Designing a minibinder against cofilin

The surface our binder covers on cofilin, an actin-binding protein, is a helical stretch where nonpolar side chains lie among serines and charged residues. Loops border it, one of them near the target's N-terminus. The binder is a 66-residue miniprotein that meets this surface mainly with two helices.

Here is the target: MSSGVQPTQECLEKFQELKTGKKLTYVIYGLSEDKRSIVVLKASEDKDFDSFVAELPEKDCRWAVYDFEFTLPGGEGVRNKLCFIVWSPDDASVKNKMIFASSKEAIRRRLDGIHTEIQATDFSEITKDALFEKATRK

And here is the starting binder: DYNPYGGRNYTREERERLERRDRAVGRLADEAALAAWDILSDEQMLVLFRAYQRYLRARDARRAAQ

This is the structural model for those sequences.
Amino acid sequence: MSSGVQPTQECLEKFQELKTGKKLTYVIYGLSEDKRSIVVLKASEDKDFDSFVAELPEKDCRWAVYDFEFTLPGGEGVRNKLCFIVWSPDDASVKNKMIFASSKEAIRRRLDGIHTEIQATDFSEITKDALFEKATRK
Amino acid sequence: DYNPYGGRNYTREERERLERRDRAVGRLADEAALAAWDILSDEQMLVLFRAYQRYLRARDARRAAQ
Repeated sequence: MSSGVQPTQECLEKFQELKTGKKLTYVIYGLSEDKRSIVVLKASEDKDFDSFVAELPEKDCRWAVYDFEFTLPGGEGVRNKLCFIVWSPDDASVKNKMIFASSKEAIRRRLDGIHTEIQATDFSEITKDALFEKATRK
Repeated sequence: DYNPYGGRNYTREERERLERRDRAVGRLADEAALAAWDILSDEQMLVLFRAYQRYLRARDARRAAQ
């Protein structure tokens, strides 16, 4: 029997669909009820960033991949960067925060092609400006 | 392959060893938290979480030391 928390096949399939399929804007991951699996909670084509933020719960943890689209300074055109988002709000239970922290590598190591990571503990840390700053940092 | 120790300060063998260790510690932390889930209070779990956060800060420092 495998030990620790492991992502389901769907987690990997939705990430690949987002990365190569160009239809999905974001995928949100969470823990299964028995806490033995990382599961897909939502996959969405909605490009409205505020809609994505509205899906993050005040009292529970999530991981997400967001295909962040932005315009480079100086008219260099539009770029897309895959952002890995760790949502661990202050009001989530300590037990959930612990499991999310310890399980992060189980999902993160399967998500090849991510160069930008944001860890957020409240909604003020998950903004388009925050993503833009991380995505354009050298 | 994903390996967070990709800088030139580590040999290939050192990167693989460090990465294996980080995975093992993560699995142990998962197993401990799951086993303790119904046994420990939130306050007792906070002690475990803070110890694990200290480990993560040290791990992240090692990964950044490129």

Every structure and binding effect we discuss is computed, and none is measured. We compare each candidate with the baseline, meaning the best design so far, on which its substitutions are made.

1. We begin with p.Ala33Thr, predicted to be a far worse binder than the baseline. Ala33, in the binder's first helix, rests against the target's Ile99. The candidate cannot be placed reliably on cofilin, so we can only infer that a branched, partly polar side chain fits poorly where a methyl group sat.

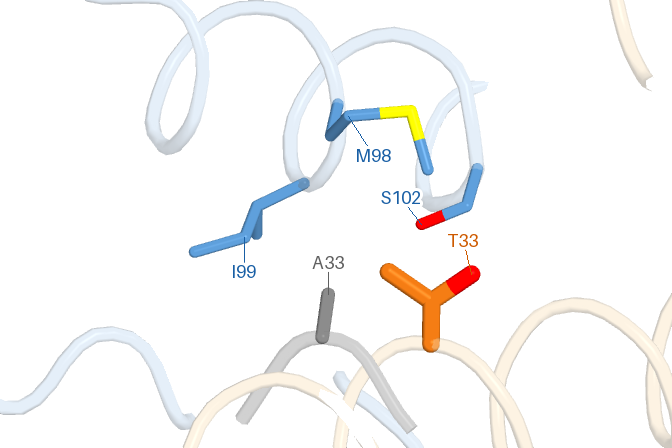
The p.Ala33Thr site, with the old side chain in gray, the new one in orange, and target residues Met98, Ile99 and Ser102 in blue. Here and below, any dashes link polar atoms that lie close in one sampled model; the description keeps to bonds found in a majority of the models.

2. After p.Trp37Asp, the binder is expected to hold on more tightly than the baseline does. Trp37, in the first helix, lies against the target's Lys35, Lys95, Asn96 and Ile99, whereas aspartate only grazes Lys95. A negative charge may suit these lysines, and the binder's Asp1 gains salt bridges to the target's Arg109 and Arg110, but the local contacts alone do not explain the gain. This becomes our baseline.

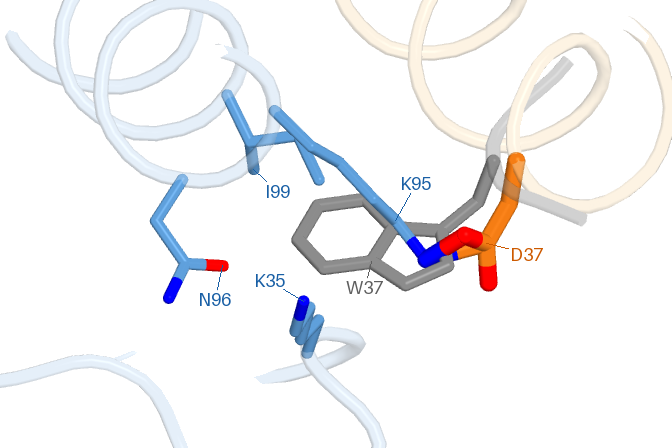
The p.Trp37Asp site beside target residues Lys35, Lys95, Asn96 and Ile99.

3. If we apply p.Asp30Gly, predicted binding falls sharply. Asp30, in the first helix, touches the target's Gly4, Val5, Ser102 and Ser103, hydrogen bonding to Ser102 and the Val5 backbone. Glycine offers only a bond from its own backbone to Ser102. The loss probably reflects the missing side chain, and perhaps glycine's tendency to loosen a helix.

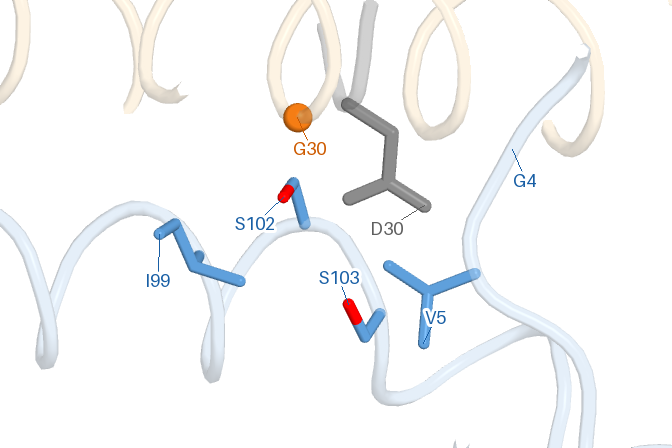
The p.Asp30Gly site with target residues Gly4, Val5, Ile99, Ser102 and Ser103.

4. Now p.Ala29Ser on the binder: computed binding is far down against the baseline. Ala29, also in the first helix, just brushes the target's Met98 and Ser102. Serine yields no dependable arrangement of the complex. Its hydroxyl may be unwelcome beside methionine, or it may support the helix less well.

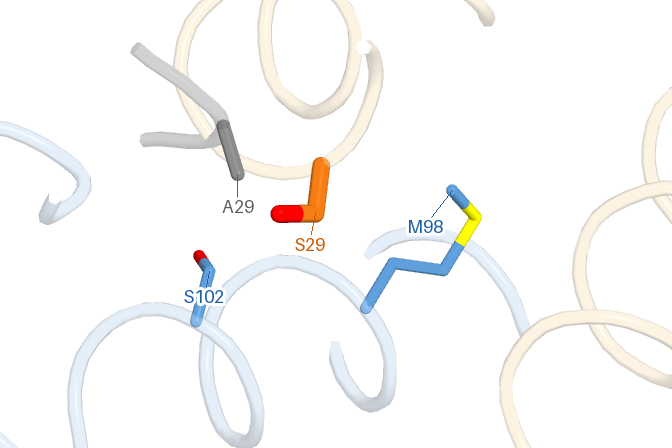
The p.Ala29Ser site with target residues Met98 and Ser102.

5. As far as modelled binding goes, p.Leu34Asn is severely detrimental. From the first helix, Leu34 leans on the target's Val5, Lys35 and Arg36. Lysine and arginine have long hydrocarbon stems that a leucine can cover, and the polar asparagine presumably does this badly, although its own contacts remain uncertain.

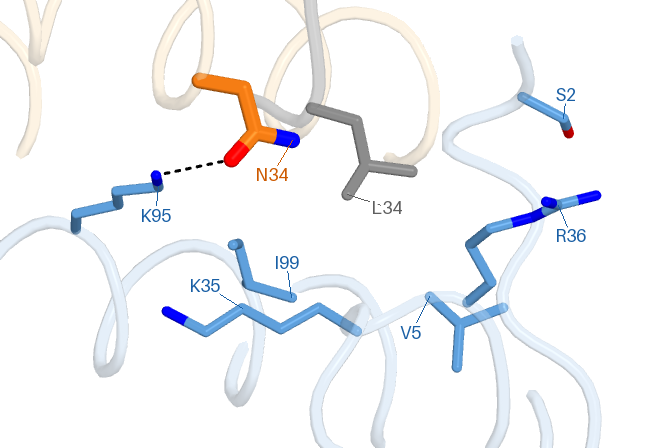
The p.Leu34Asn site among target residues including Val5, Lys35 and Arg36.

6. For p.Ala29Val, predicted affinity is lower than the baseline's. Valine makes fuller contact with the target's Met98 and Ser102 than alanine does, while the binder's Asp1 loses its salt bridges. So more contact need not help. Valine branches close to the backbone, which may be awkward in this helix.

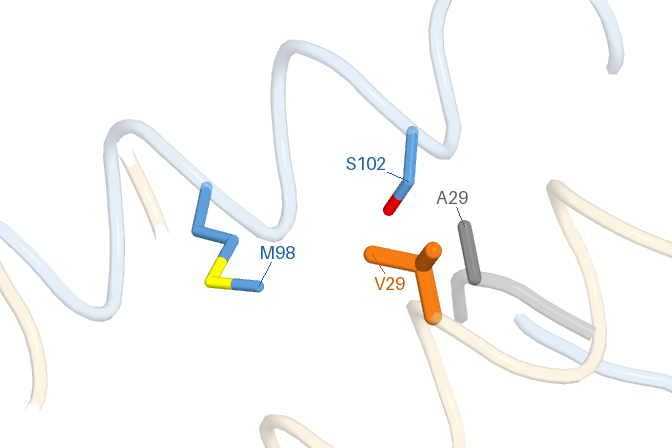
The p.Ala29Val site with target residues Met98 and Ser102.

7. The candidate p.Asp30Arg + p.Leu48Phe + p.Phe49Ser is modelled as a far worse binder than the baseline. Besides replacing the hydrogen-bonding Asp30, it alters the second helix, where Leu48 meets the target's Met98 and Phe49 covers Val94, Lys97 and Met98. No trustworthy complex emerges. Losing the ring at position 49 could be costly, but we cannot separate the three substitutions.

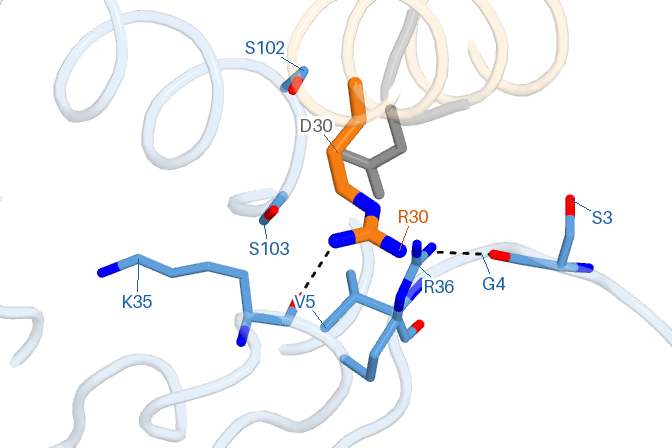
The p.Asp30Arg site among target residues including Gly4, Val5, Lys35, Arg36 and Ser102.

8. After p.Ala29Ser + p.Met45Trp + p.Leu46Ser, the predicted grip is far looser than the baseline's. In the binder's second helix, Met45 lies against the target's Val94, Lys95 and Met98, and Leu46 touches Val94. Where their replacements would sit is unresolved. Since p.Ala29Ser alone already causes a large predicted loss, we learn little about the other two.

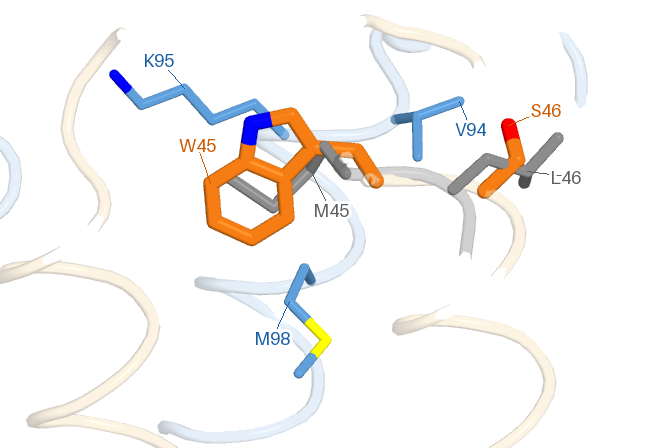
The p.Met45Trp + p.Leu46Ser sites with target residues Val94, Lys95 and Met98.

9. If we introduce p.Arg59Met, binding is expected to drop steeply. Arg59, in the second helix, forms a salt bridge with the target's Glu105, despite the like charge of the target's Lys104 nearby. Methionine cannot make that bridge, which is a plausible cause, though we have no reliable geometry for this candidate.

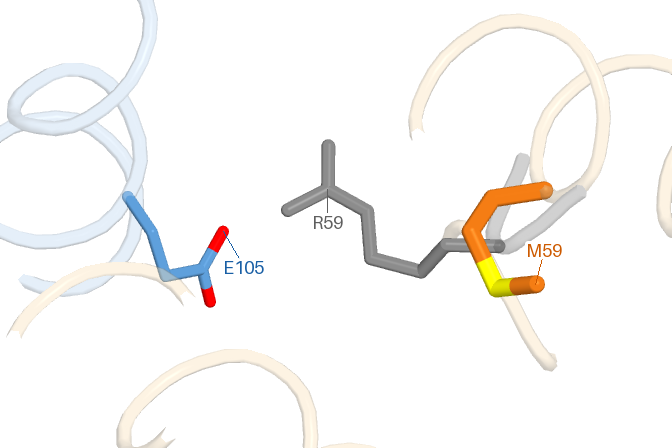
The p.Arg59Met site with target residue Glu105.

10. With p.Ala35Tyr on the binder, computed binding is down against the baseline. Ala35, in the first helix, makes no consistent contact with cofilin. Tyrosine reaches the target's Arg36 and hydrogen bonds to it, but the binder's N-terminus loses its salt bridges to Arg109 and Arg110 and its backbone bond to Arg109. The added contact apparently does not compensate.

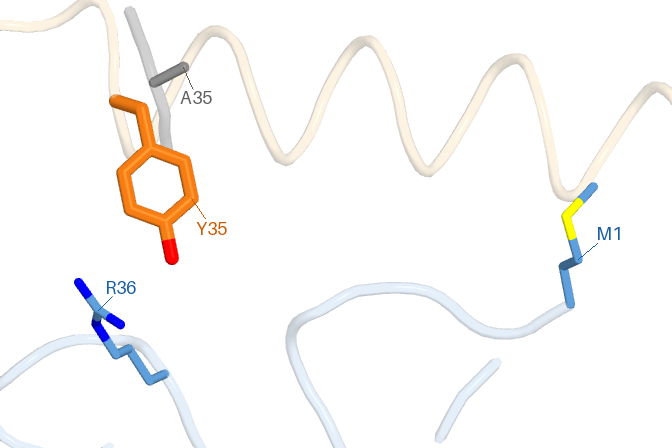
The p.Ala35Tyr site with target residues Met1 and Arg36.

11. For predicted binding, p.Met45Tyr is detrimental. Tyrosine keeps methionine's contacts with the target's Lys95 and Met98 but gives up Val94, and the same N-terminal bonds disappear. A flexible side chain may follow this patch better than a rigid ring.

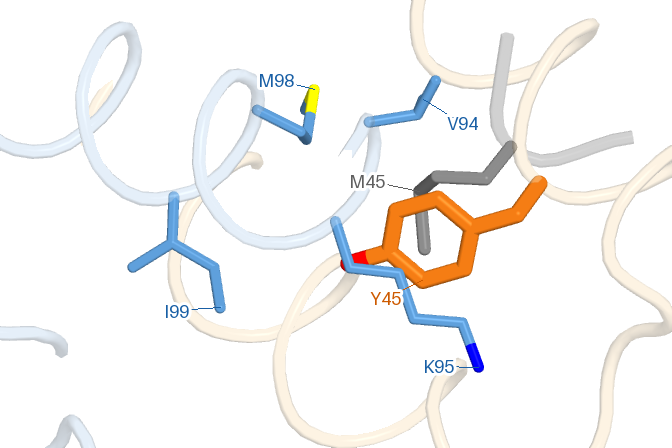
The p.Met45Tyr site with target residues Val94, Lys95, Met98 and Ile99.

12. For p.Asp30Tyr, modelled affinity is higher than the baseline's. Aspartate's hydrogen bonds to the target's Val5 and Ser102 give way to a ring that lies against Val5 and Ile99, with a hydrogen bond to the backbone of Lys35. Tyrosine seems to suit a site offering both nonpolar surface and a polar partner. We carry it forward alongside Asp37.

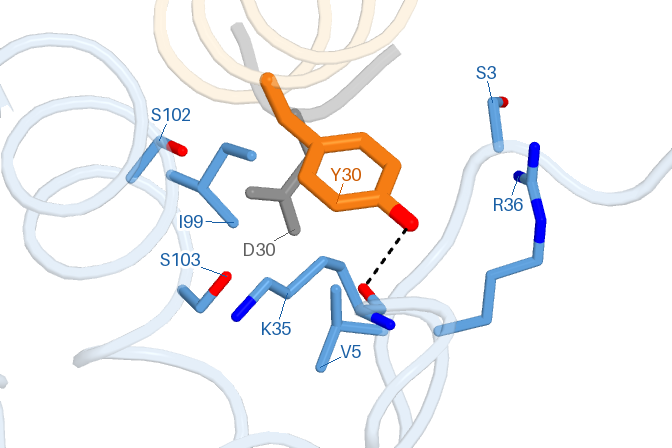
The p.Asp30Tyr site among target residues including Val5, Lys35, Ile99 and Ser102.

13. The candidate p.Asp37Trp is predicted to be a better binder than the baseline. Asp37 by now forms a salt bridge with the target's Lys95. Tryptophan trades that for broad contact with Lys35, Lys95, Asn96 and Ile99, plus a bond from its backbone to Lys95, and the binder's Asp1 regains its salt bridges. Notice that this reverses our second candidate. Only position 30 differs between the comparisons, so the preference at 37 appears to depend on it. The baseline now has Tyr30 and Trp37.

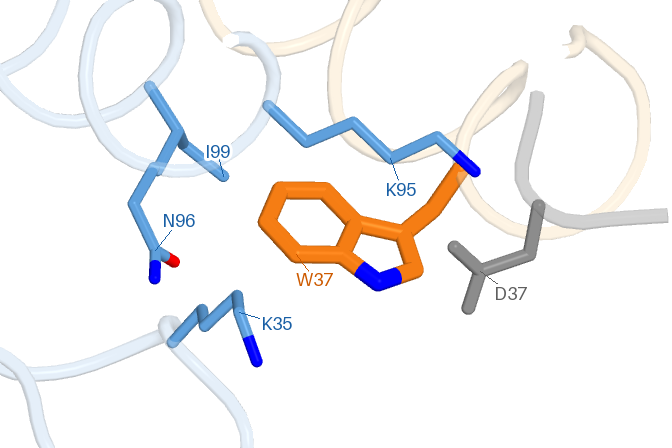
The p.Asp37Trp site beside target residues Lys35, Lys95, Asn96 and Ile99.

14. After p.Leu48Asp, the binder is expected to hold on far more loosely than the baseline does. Leucine covers the target's Met98, and with aspartate the binder finds no convincing position. The likely problem is the cost of taking a charge out of water and setting it against a nonpolar side chain.

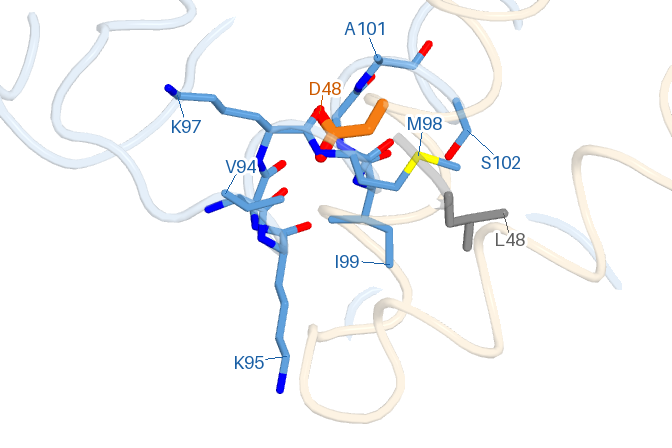
The p.Leu48Asp candidate laid onto the earlier design's pose, with target residues Val94 through Ser102.

15. If we apply p.Leu40Gln, computed binding goes down a long way. Leu40 sits in the loop between the binder's helices and bonds through its backbone to the target's Lys95. Glutamine has the same backbone, and its placement is uncertain, so the contacts do not explain this. Perhaps leucine helps shape the binder itself.

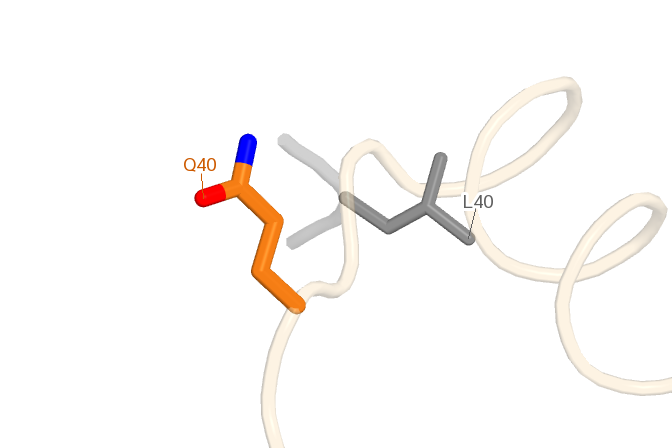
The p.Leu40Gln candidate laid onto the earlier design's pose, with no target residue close enough to be drawn.

16. Now p.Gly26Asp + p.Ala32Ile + p.Leu48Ile together: predicted binding is up against the baseline. In the first helix, Gly26 only skims the target's Ser102, and aspartate skims both Ser102 and Glu105. Ile32 reaches the target's Met98, where alanine had no steady contact, while Ile48 keeps leucine's contact with that methionine. Covering Met98 from both helices may help, but no single substitution can take the credit. All three join the baseline.

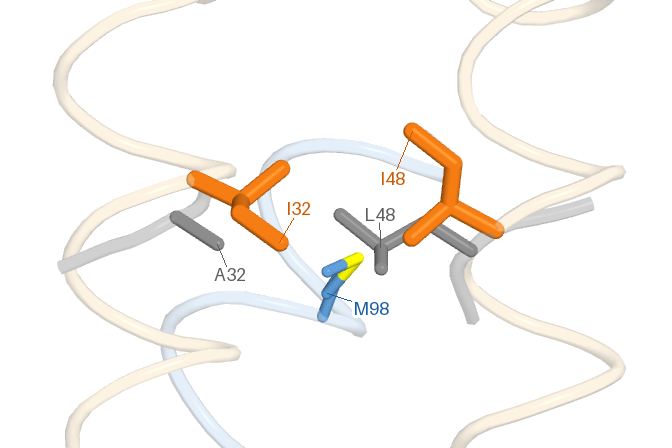
The p.Ala32Ile + p.Leu48Ile sites with target residue Met98.

17. As far as predicted binding goes, p.Ala29Met is about neutral. Methionine settles against the target's Met98, which alanine only brushes, while the binder's Leu34 loses touch with the target's Ile99. Size alone therefore seems not to be the issue at 29. Alanine and methionine both favor helices more than serine or valine, although the baseline has changed since those comparisons. We keep alanine.

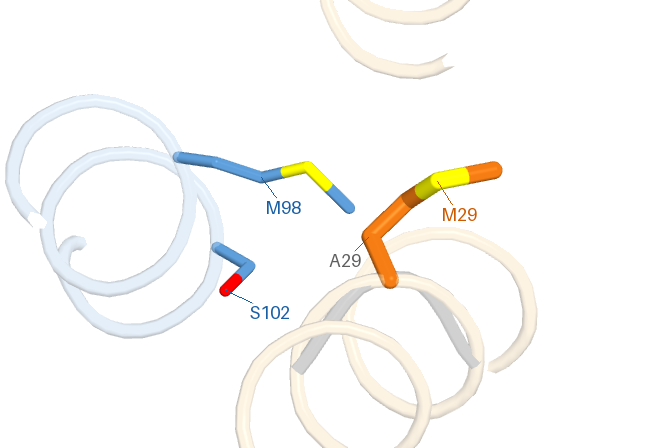
The p.Ala29Met site with target residues Met98 and Ser102.

18. For p.Asp42Leu, computed affinity is lower than the baseline's. Asp42, in the second helix, touches the target's Ser93 and Val94 and hydrogen bonds to the backbone of Val94 and Lys95. Leucine retains only the Val94 contact. The carboxylate probably caps the start of the target's helix, which a hydrocarbon cannot do.

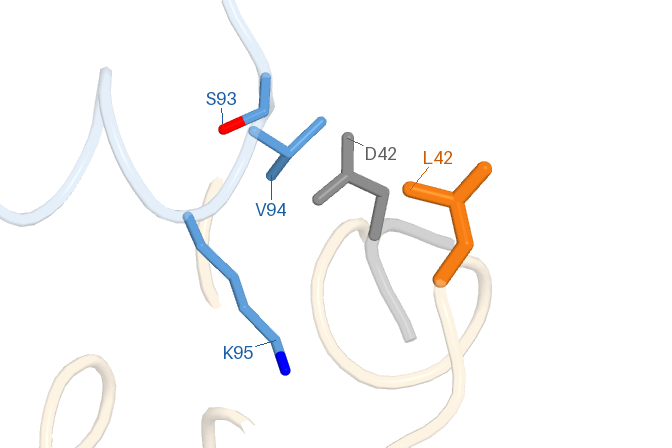
The p.Asp42Leu site with target residues Ser93, Val94 and Lys95.

The best design overall is candidate 16, which differs from the start by p.Gly26Asp + p.Asp30Tyr + p.Ala32Ile + p.Leu48Ile. It is predicted to bind far better than the starting binder, and its interface is modelled with confidence.

Here is its sequence: DYNPYGGRNYTREERERLERRDRAVDRLAYEIALAAWDILSDEQMLVIFRAYQRYLRARDARRAAQ

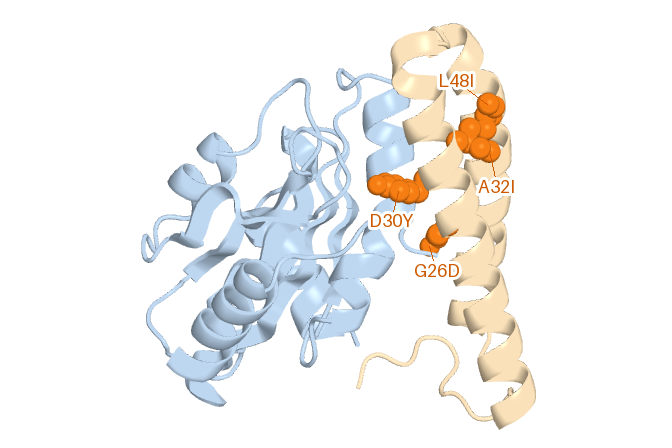
The whole final complex, with cofilin in pale blue, the binder in pale orange, and side chains that differ from the start as orange spheres.

So what does cofilin want from a binder? The predictions favor nonpolar cover over its Val94, Met98 and Ile99. On the binder's first helix, that means a small alanine at 33, leucine at 34, and tyrosine at 30 paired with tryptophan at 37, with Ile32 alongside. On the second, they favor flexible methionine at 45 and an aliphatic side chain at 48, with Leu46 and Phe49 completing the patch. Around it, they favor aspartate at 42 for the target's backbone, leucine in the loop at 40, and arginine at 59, although in the final model it is the binder's Arg63 that bridges to the target's Glu105.

The predictions argue against glycine at binder position 30, serine or valine at 29, tyrosine at 35 or 45, and the polar or charged replacements tried at 33, 34, 40 and 48. They also suggest judging each substitution among its neighbors, since an added contact can accompany weaker predicted binding, and a preference can reverse when a nearby residue changes.